Researcher: The target is GTP pyrophosphokinase, (P)ppGpp synthetase I, from the Parcubacteria group.

Target sequence: MLRHTLNMPFLKEAQNRETFFRRIAQFLPPHDPRYREIEKAYNDAKDAFRETFRDGGERYFEHLRAVALILIEYLRVKDHHLIVAALMHDSVEDKKEWTIERISSEYGREVALLLEYLSMPDETFGTKHERERIYHERFRFAPREFWFIKLADRLHNLLTLDGRPEDKRRAKIEETVRYYLPYAEQECILIQELEHAIALASAYKPRTSKK

Starting binder: SEVDEMLRDPGFLDRFEAYAREKGSDKLVRLIDEFRRDDGNDPRALKRFFHELGRKNPDQFEILIEFIDELAQ

Backbone model:
Amino acid sequence: MLRHTLNMPFLKEAQNRETFFRRIAQFLPPHDPRYREIEKAYNDAKDAFRETFRDGGERYFEHLRAVALILIEYLRVKDHHLIVAALMHDSVEDKKEWTIERISSEYGREVALLLEYLSMPDETFGTKHERERIYHERFRFAPREFWFIKLADRLHNLLTLDGRPEDKRRAKIEETVRYYLPYAEQECILIQELEHAIALASAYKPRTSKK
Amino acid sequence: SEVDEMLRDPGFLDRFEAYAREKGSDKLVRLIDEFRRDDGNDPRALKRFFHELGRKNPDQFEILIEFIDELAQ
């Protein structure tokens, strides 16, 4: 074997509510308030993204669930705050009905702080490019808990680039190498996995010349 | 990390406040004063304050980035 083989069979398996919560049940009984909070996050994320689809046509919720499964199954995260934040990690950014204030009220301060770390600067503070630059600079102050979620999210995004235009794949790879790999190395989270995903994404050849 | 080491220096916040005054940012000085009253000089709380500064107060965050980059020289 000339390179690392990614061992995440749960990303290739069909997933649903039953399979997801069977995994939660291994470390939290169903009557535990923490289990109930994960159930709420599962329902809220699925509802919020019901009409949202990824470029490949799959439901956006499948991405959110996959990120949570990387935390649970591969990274062995048992902290329900991180699992809830993973399920809800795009809600504040993408859904007007979800504000940091609502997250704090419904999920508590710890989840709200995690989602604040994941949020771009307010859109009134300049251009998209300027906000992205500030967002990347904020990484210098991000805690390890943020990196569990963000690096799992980045990994899944890289693993699901098949069929995307070459310019978009190249941009995602460049952003990962420039802004994410240094923190994966610093935190010792998903280093070889991200390198493997980059190699796979770099080797992809489109089946057609139509774009 | 290098930032973590900087933030553990007990004089870091005093020097940053002096830098904010030199740059004429009354808003940043007030935000630092509020942080001192609420959270003190805890490095973990300070990281959270700086991260939130980048989300809510990007102009003041730029002053922080300039200060940190100057220290790294």

Modeller: Every structure and outcome here is a computed prediction, not a laboratory measurement.

Researcher: The binder's Ser1 only grazes target Gln186. Suppose S1P were present. Would the binder be poorer?

Modeller: No, it is predicted to be about as good. Pro1 makes no lasting contact, and binder Ile65 slips off target Arg140. This end of the chain seems to matter little, and the start remains the working design.

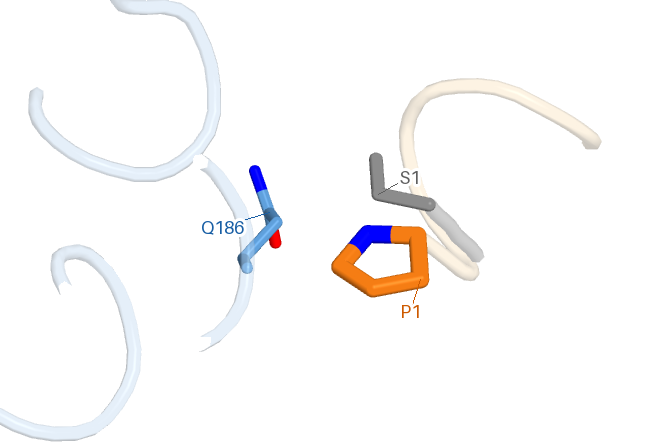
S1P near Gln186, with the old side chain gray, the new one orange and target residues blue. Only one of the repeated predictions is pictured each time, with dashes for its possible hydrogen bonds; only those that persist from model to model count as bonds in the text.

Researcher: In the binder, Phe50 rests against target Phe141, while Glu62 pairs with Arg133 and touches Ile134. With F50D+E62D, is binding tightened or loosened?

Modeller: Greatly loosened, by the look of the prediction, which finds no reliable pose. A charge against Phe141 is probably costly, and a shorter acid has less reach, but the two effects are entangled. We keep neither.

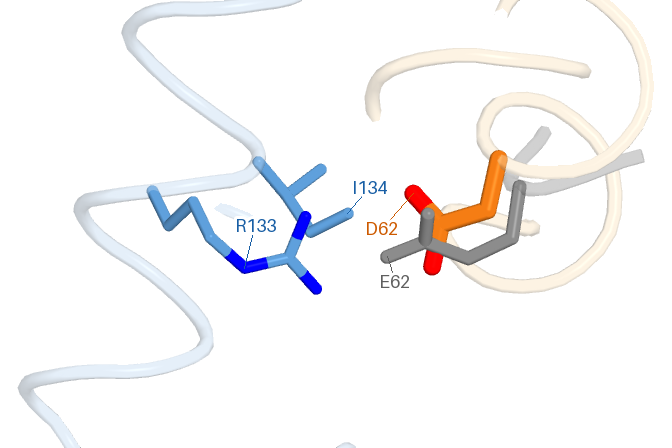
E62D overlaid on the earlier pose, with target Arg133 and Ile134.

Researcher: Binder Phe61 lies against target Ile134, Glu137, Arg138 and Phe141, and binder Asp69 forms a salt bridge with Arg140. Does F61P+D69K enhance binding?

Modeller: No, predicted binding falls sharply, with no dependable pose, so the variant is dropped. Proline removes a large ring and may distort the helix, while lysine puts like charges together. Either could be responsible.

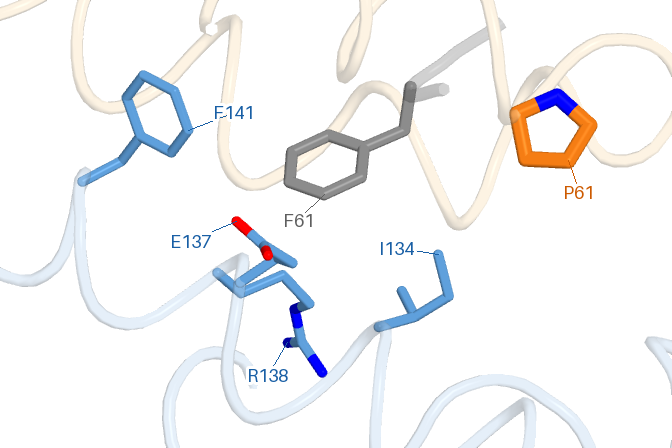
F61P overlaid on the earlier pose, with target Ile134, Glu137, Arg138 and Phe141.

Researcher: F61Y alone keeps a ring beside those four target residues. True or false: it would cost some binding.

Modeller: True, a great deal is predicted to be lost, and the pose is again uncertain. The site apparently accommodates an added hydroxyl poorly. Phe61 stays.

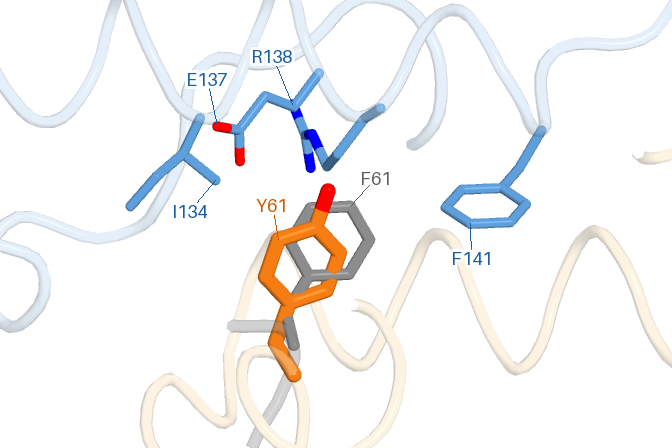
F61Y with target Ile134, Glu137, Arg138 and Phe141.

Researcher: Binder Glu52 sits near another acid, target Glu116. Does E52M compromise binding?

Modeller: No, it's a predicted improvement and becomes the working design. Met52 settles against Glu116 and Tyr117, and binder Arg48 reaches Leu113, although binder Arg55 loses its salt bridge to Glu116. Replacing charge repulsion with a flexible, nonpolar side chain likely explains the gain.

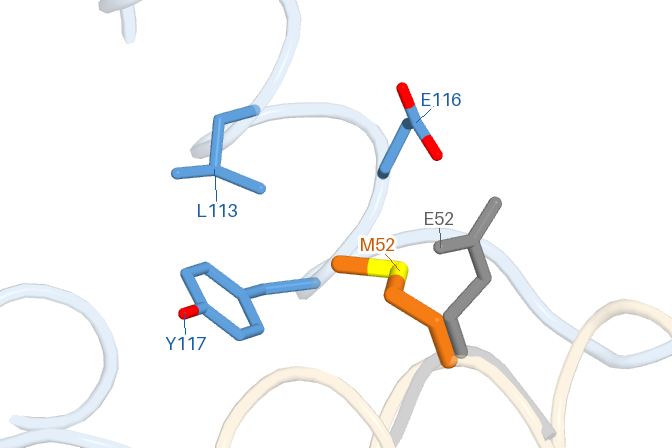
E52M with target Leu113, Glu116 and Tyr117.

Researcher: Binder Arg55 still touches target Glu116, Ser119 and Arg138. How would R55Y change engagement?

Modeller: It leaves predicted engagement about unchanged, so it isn't adopted. Tyr55 keeps those neighbours and adds Met120. Binder Pro58 gains Pro121, but binder Ile65 loses Phe141, and the changes may cancel.

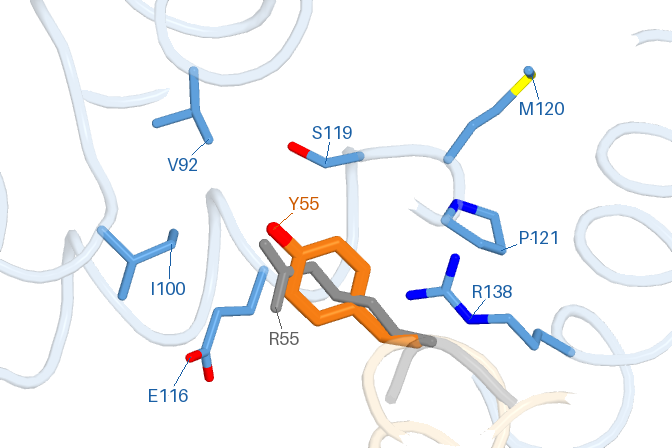
R55Y with target Ile100, Glu116, Ser119, Met120, Pro121 and Arg138.

Researcher: Suppose F50N replaced the binder ring that meets target Phe141. Would the binder be poorer?

Modeller: Yes, far poorer in the prediction, with no trustworthy pose. This single mutation suggests that the position needs nonpolar bulk, for the contact or for the binder's own fold. Phe50 stays.

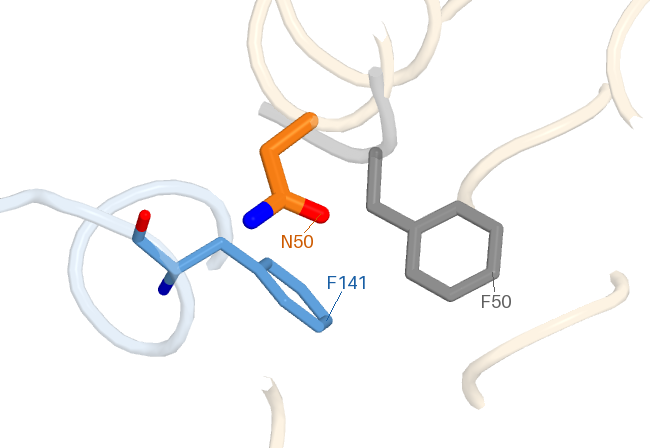
F50N overlaid on the earlier pose, with target Phe141.

Researcher: Binder Lys47 touches target Phe141, and binder Ile65 spans Glu137, Arg140 and Phe141. With K47W+I65L, is binding tightened or loosened?

Modeller: Much loosened, as modelled, and we discard the pair. Trp47 still meets Phe141, but Leu65 retains only Glu137, and binder Asp69 loses its bridge to Arg140. Leucine's different branching may fit badly, though the bulky tryptophan could also be responsible.

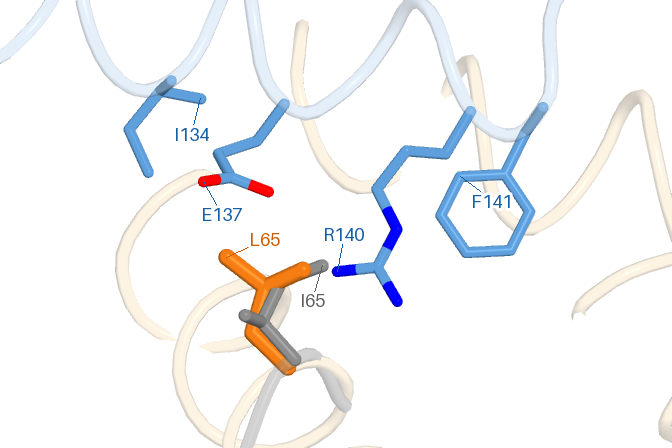
I65L with target Ile134, Glu137, Arg140 and Phe141.

Researcher: With binder Lys47 on target Phe141 and binder Glu62 paired with Arg133, does K47Y+E62Y enhance binding?

Modeller: No, it reduces predicted binding and isn't kept. Tyr47 stays on Phe141, while Tyr62 trades the salt bridge for contact with Ile134. Binder Leu7 reaches Phe141 and binder Arg55 pairs with Glu116 again. The lost Arg133 bridge may outweigh these gains, but neither mutation is isolated.

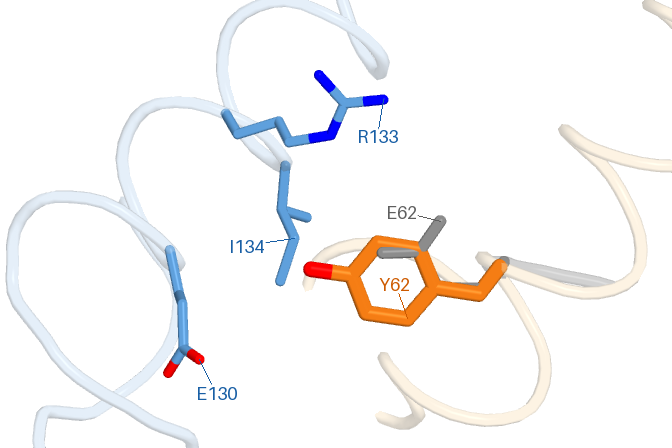
E62Y with target Glu130, Arg133 and Ile134.

Researcher: Binder His51 touches target Tyr117, Arg138, Phe141 and Ala142, and hydrogen-bonds to Arg138. True or false: H51N would cost some binding.

Modeller: False; it is predicted to gain binding, and joins Met52 in the working design. Asn51 gives up Ala142 but keeps the rest and adds a hydrogen bond to the backbone of Arg138. A compact amide that both donates and accepts seems to suit this spot, even though binder Arg48 now lies near the similarly charged Arg109.

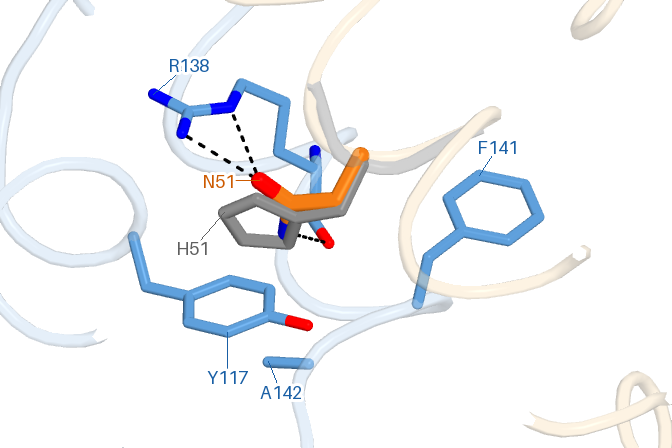
H51N with target Tyr117, Arg138, Phe141 and Ala142.

Researcher: Binder Phe61 still meets target Ile134, Glu137, Arg138 and Phe141. Does F61Y compromise binding in this working design?

Modeller: Yes, it severely compromises predicted binding, so Phe61 remains. Tyr61 hydrogen-bonds to Glu137 and reaches Phe125, but leaves Phe141. Binder Asn51 loses its packing and backbone hydrogen bonds with Arg138, while it and binder Arg48 make new bonds to Glu116 and Tyr117, respectively. Accommodating the hydroxyl seems to displace more valuable contacts.

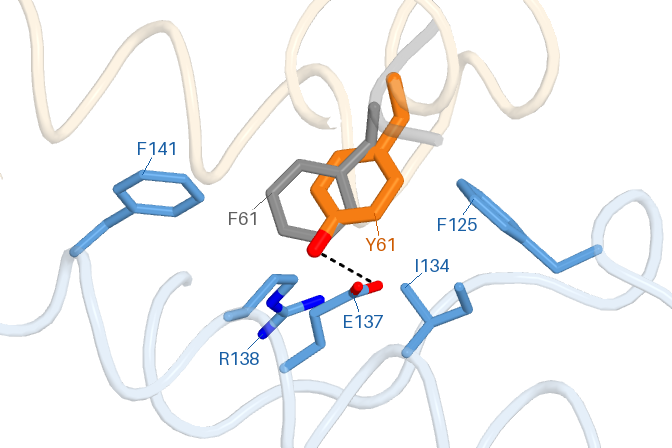
F61Y with target Phe125, Ile134, Glu137, Arg138 and Phe141.

Researcher: Binder Phe50 leans on target Phe141, and binder Pro58 on Phe125. How would F50E+P58I change engagement?

Modeller: It weakens predicted engagement drastically, leaving no credible pose, and is set aside. That fits the other polar replacements of Phe50, so it says little about Ile58 itself.

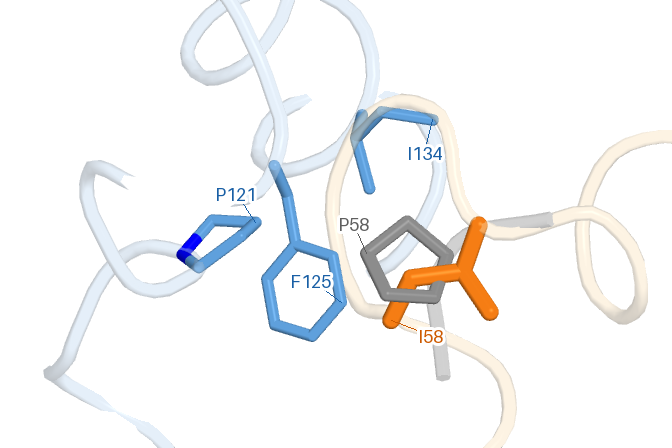
P58I overlaid on the earlier pose, with target Pro121, Phe125 and Ile134.

Researcher: Binder Gly54 just brushes target Pro121, Ile134 and Arg138, while binder Glu62 contacts Arg133 and Ile134. Suppose G54A+E62D were present. Would the binder be poorer?

Modeller: Yes, it is expected to be far poorer, and we keep neither. Asp62 holds the salt bridge but loses Ile134. Ala54 meets Arg138, while binder Asn51 loses its packing and backbone hydrogen bonds there, and binder Arg55 nears that arginine's like charge. The methyl may crowd the site, although the shorter acid could contribute.

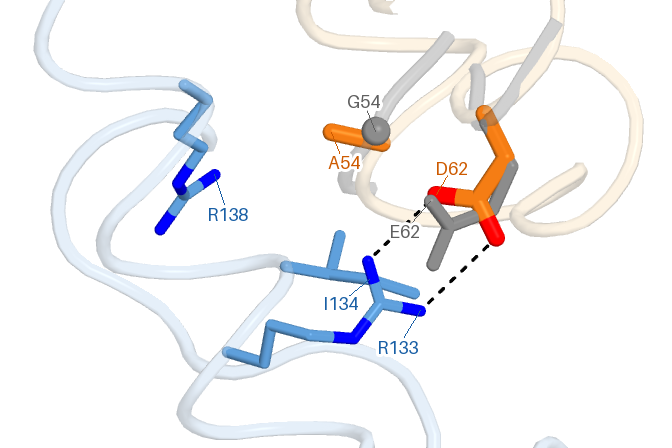
G54A+E62D with target Arg133, Ile134 and Arg138.

Researcher: Binder Arg55 touches target Glu116, Ser119 and Arg138, and binder Lys56 forms a salt bridge with Glu116. With R55Y+K56Y, is binding tightened or loosened?

Modeller: Tightened, according to the prediction, making this the working design. Tyr55 keeps those contacts and adds Ile100, Met120 and Pro121. Tyr56 lies against Glu116 and hydrogen-bonds to it. Binder Met52 also gains Leu113, and binder Val3 gains Arg140. Broader packing probably helps. R55Y alone was neutral before Asn51 arrived, so the gain may depend on Tyr56 or on the combination.

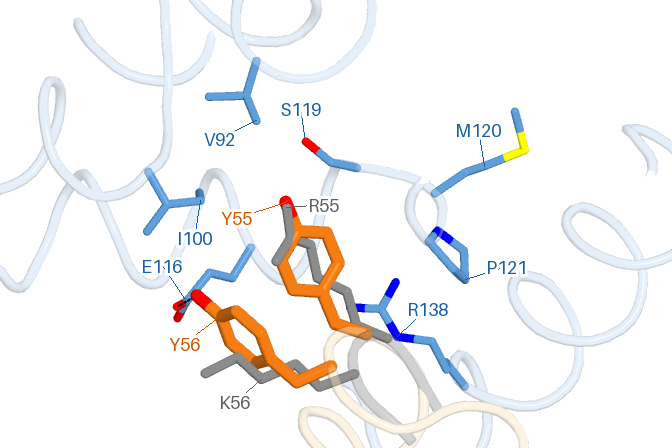
R55Y+K56Y with target Ile100, Glu116, Ser119, Met120, Pro121 and Arg138.

Researcher: Given that binder Tyr56 both touches and bonds to target Glu116, does Y56T enhance binding?

Modeller: No, it reduces predicted binding. Thr56 loses Glu116 and only skims Phe125, and binder Met52 loses Leu113. Threonine has a hydroxyl too, but presumably lacks the ring's reach and surface. Tyr56 stays.

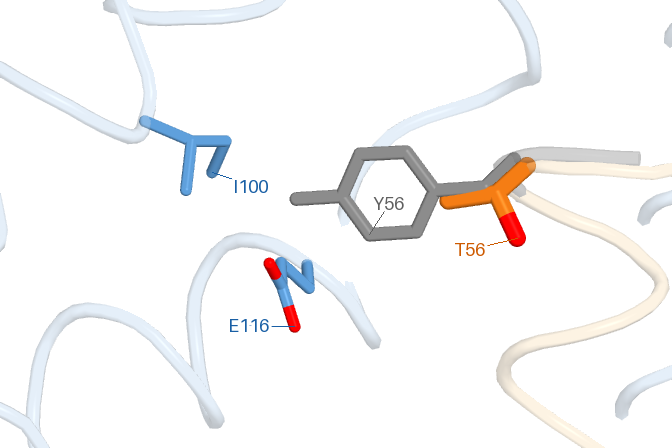
Y56T with target Ile100 and Glu116.

Researcher: Binder Asp69 pairs with target Arg140. True or false: D69Y would cost some binding.

Modeller: False; predicted binding is retained, although Tyr69 finds no stable contact. The salt bridge appears dispensable, perhaps because it is exposed to water. With nothing gained, Asp69 remains.

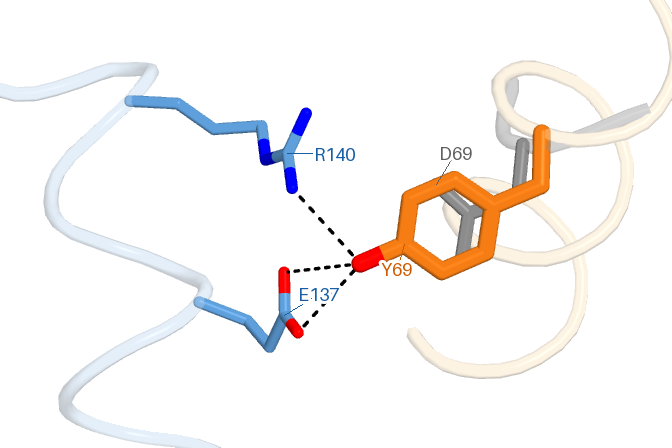
D69Y with target Glu137 and Arg140.

Researcher: Binder Glu62 contacts target Arg133 and Ile134, and binder Leu64 touches Phe141. Does E62Q+L64F compromise binding?

Modeller: Yes, the prediction is worse, so it isn't adopted. Gln62 hardly reaches Arg133, while Phe64 stays on Phe141. Binder Ile68 gains Arg140 as binder Val3 loses it. Removing the charge is a plausible cause, but the larger ring may share the blame.

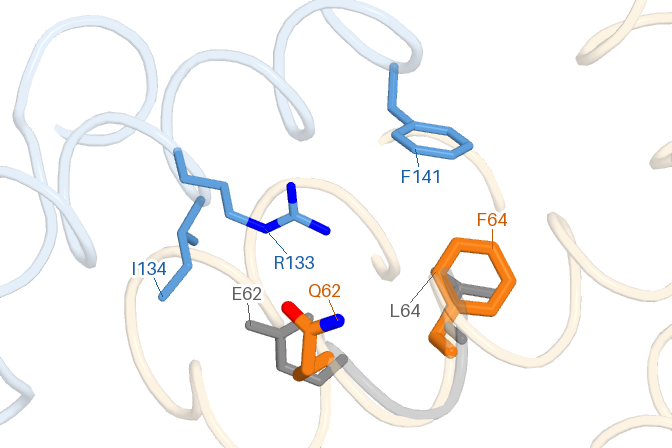
E62Q+L64F with target Arg133, Ile134 and Phe141.

Researcher: Which design is best overall?

Modeller: The one carrying H51N+E52M+R55Y+K56Y. It is predicted to bind far better than the start, with a confidently modelled interface.

Final binder: SEVDEMLRDPGFLDRFEAYAREKGSDKLVRLIDEFRRDDGNDPRALKRFFNMLGYYNPDQFEILIEFIDELAQ

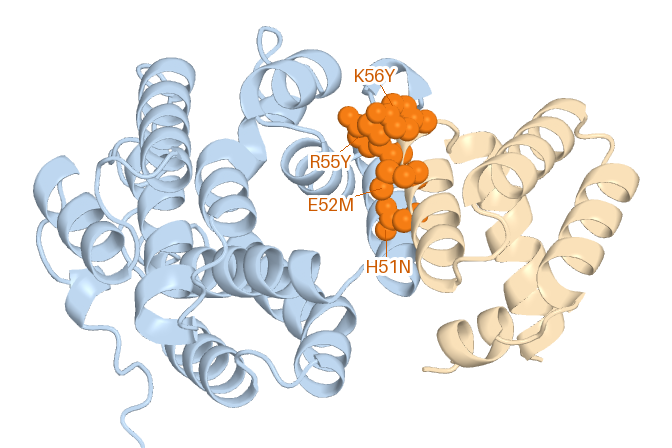
The final complex, with the target pale blue, the binder pale orange and the changed side chains as orange spheres.

Researcher: What does this target want from a binder?

Modeller: The predictions favor a largely nonpolar cluster around target Phe141, built from binder Phe50 and Phe61 with Val3, Leu64, Ile65 and Ile68. They also favor a small amide at binder position 51 to bond with target Arg138. Along the target surface from Leu113 to Pro121, they prefer methionine at binder position 52 and tyrosines at 55 and 56 to the original charged residues.

Binder Glu62 opposite target Arg133 looks worth keeping, as do Lys47 and Gly54, though these only ever change alongside other mutations. Binder positions 1 and 69 appear more tolerant. The predictions argue against polar or charged side chains at binder position 50, a hydroxyl on the ring at 61, an acid at 52 and a short side chain at 56.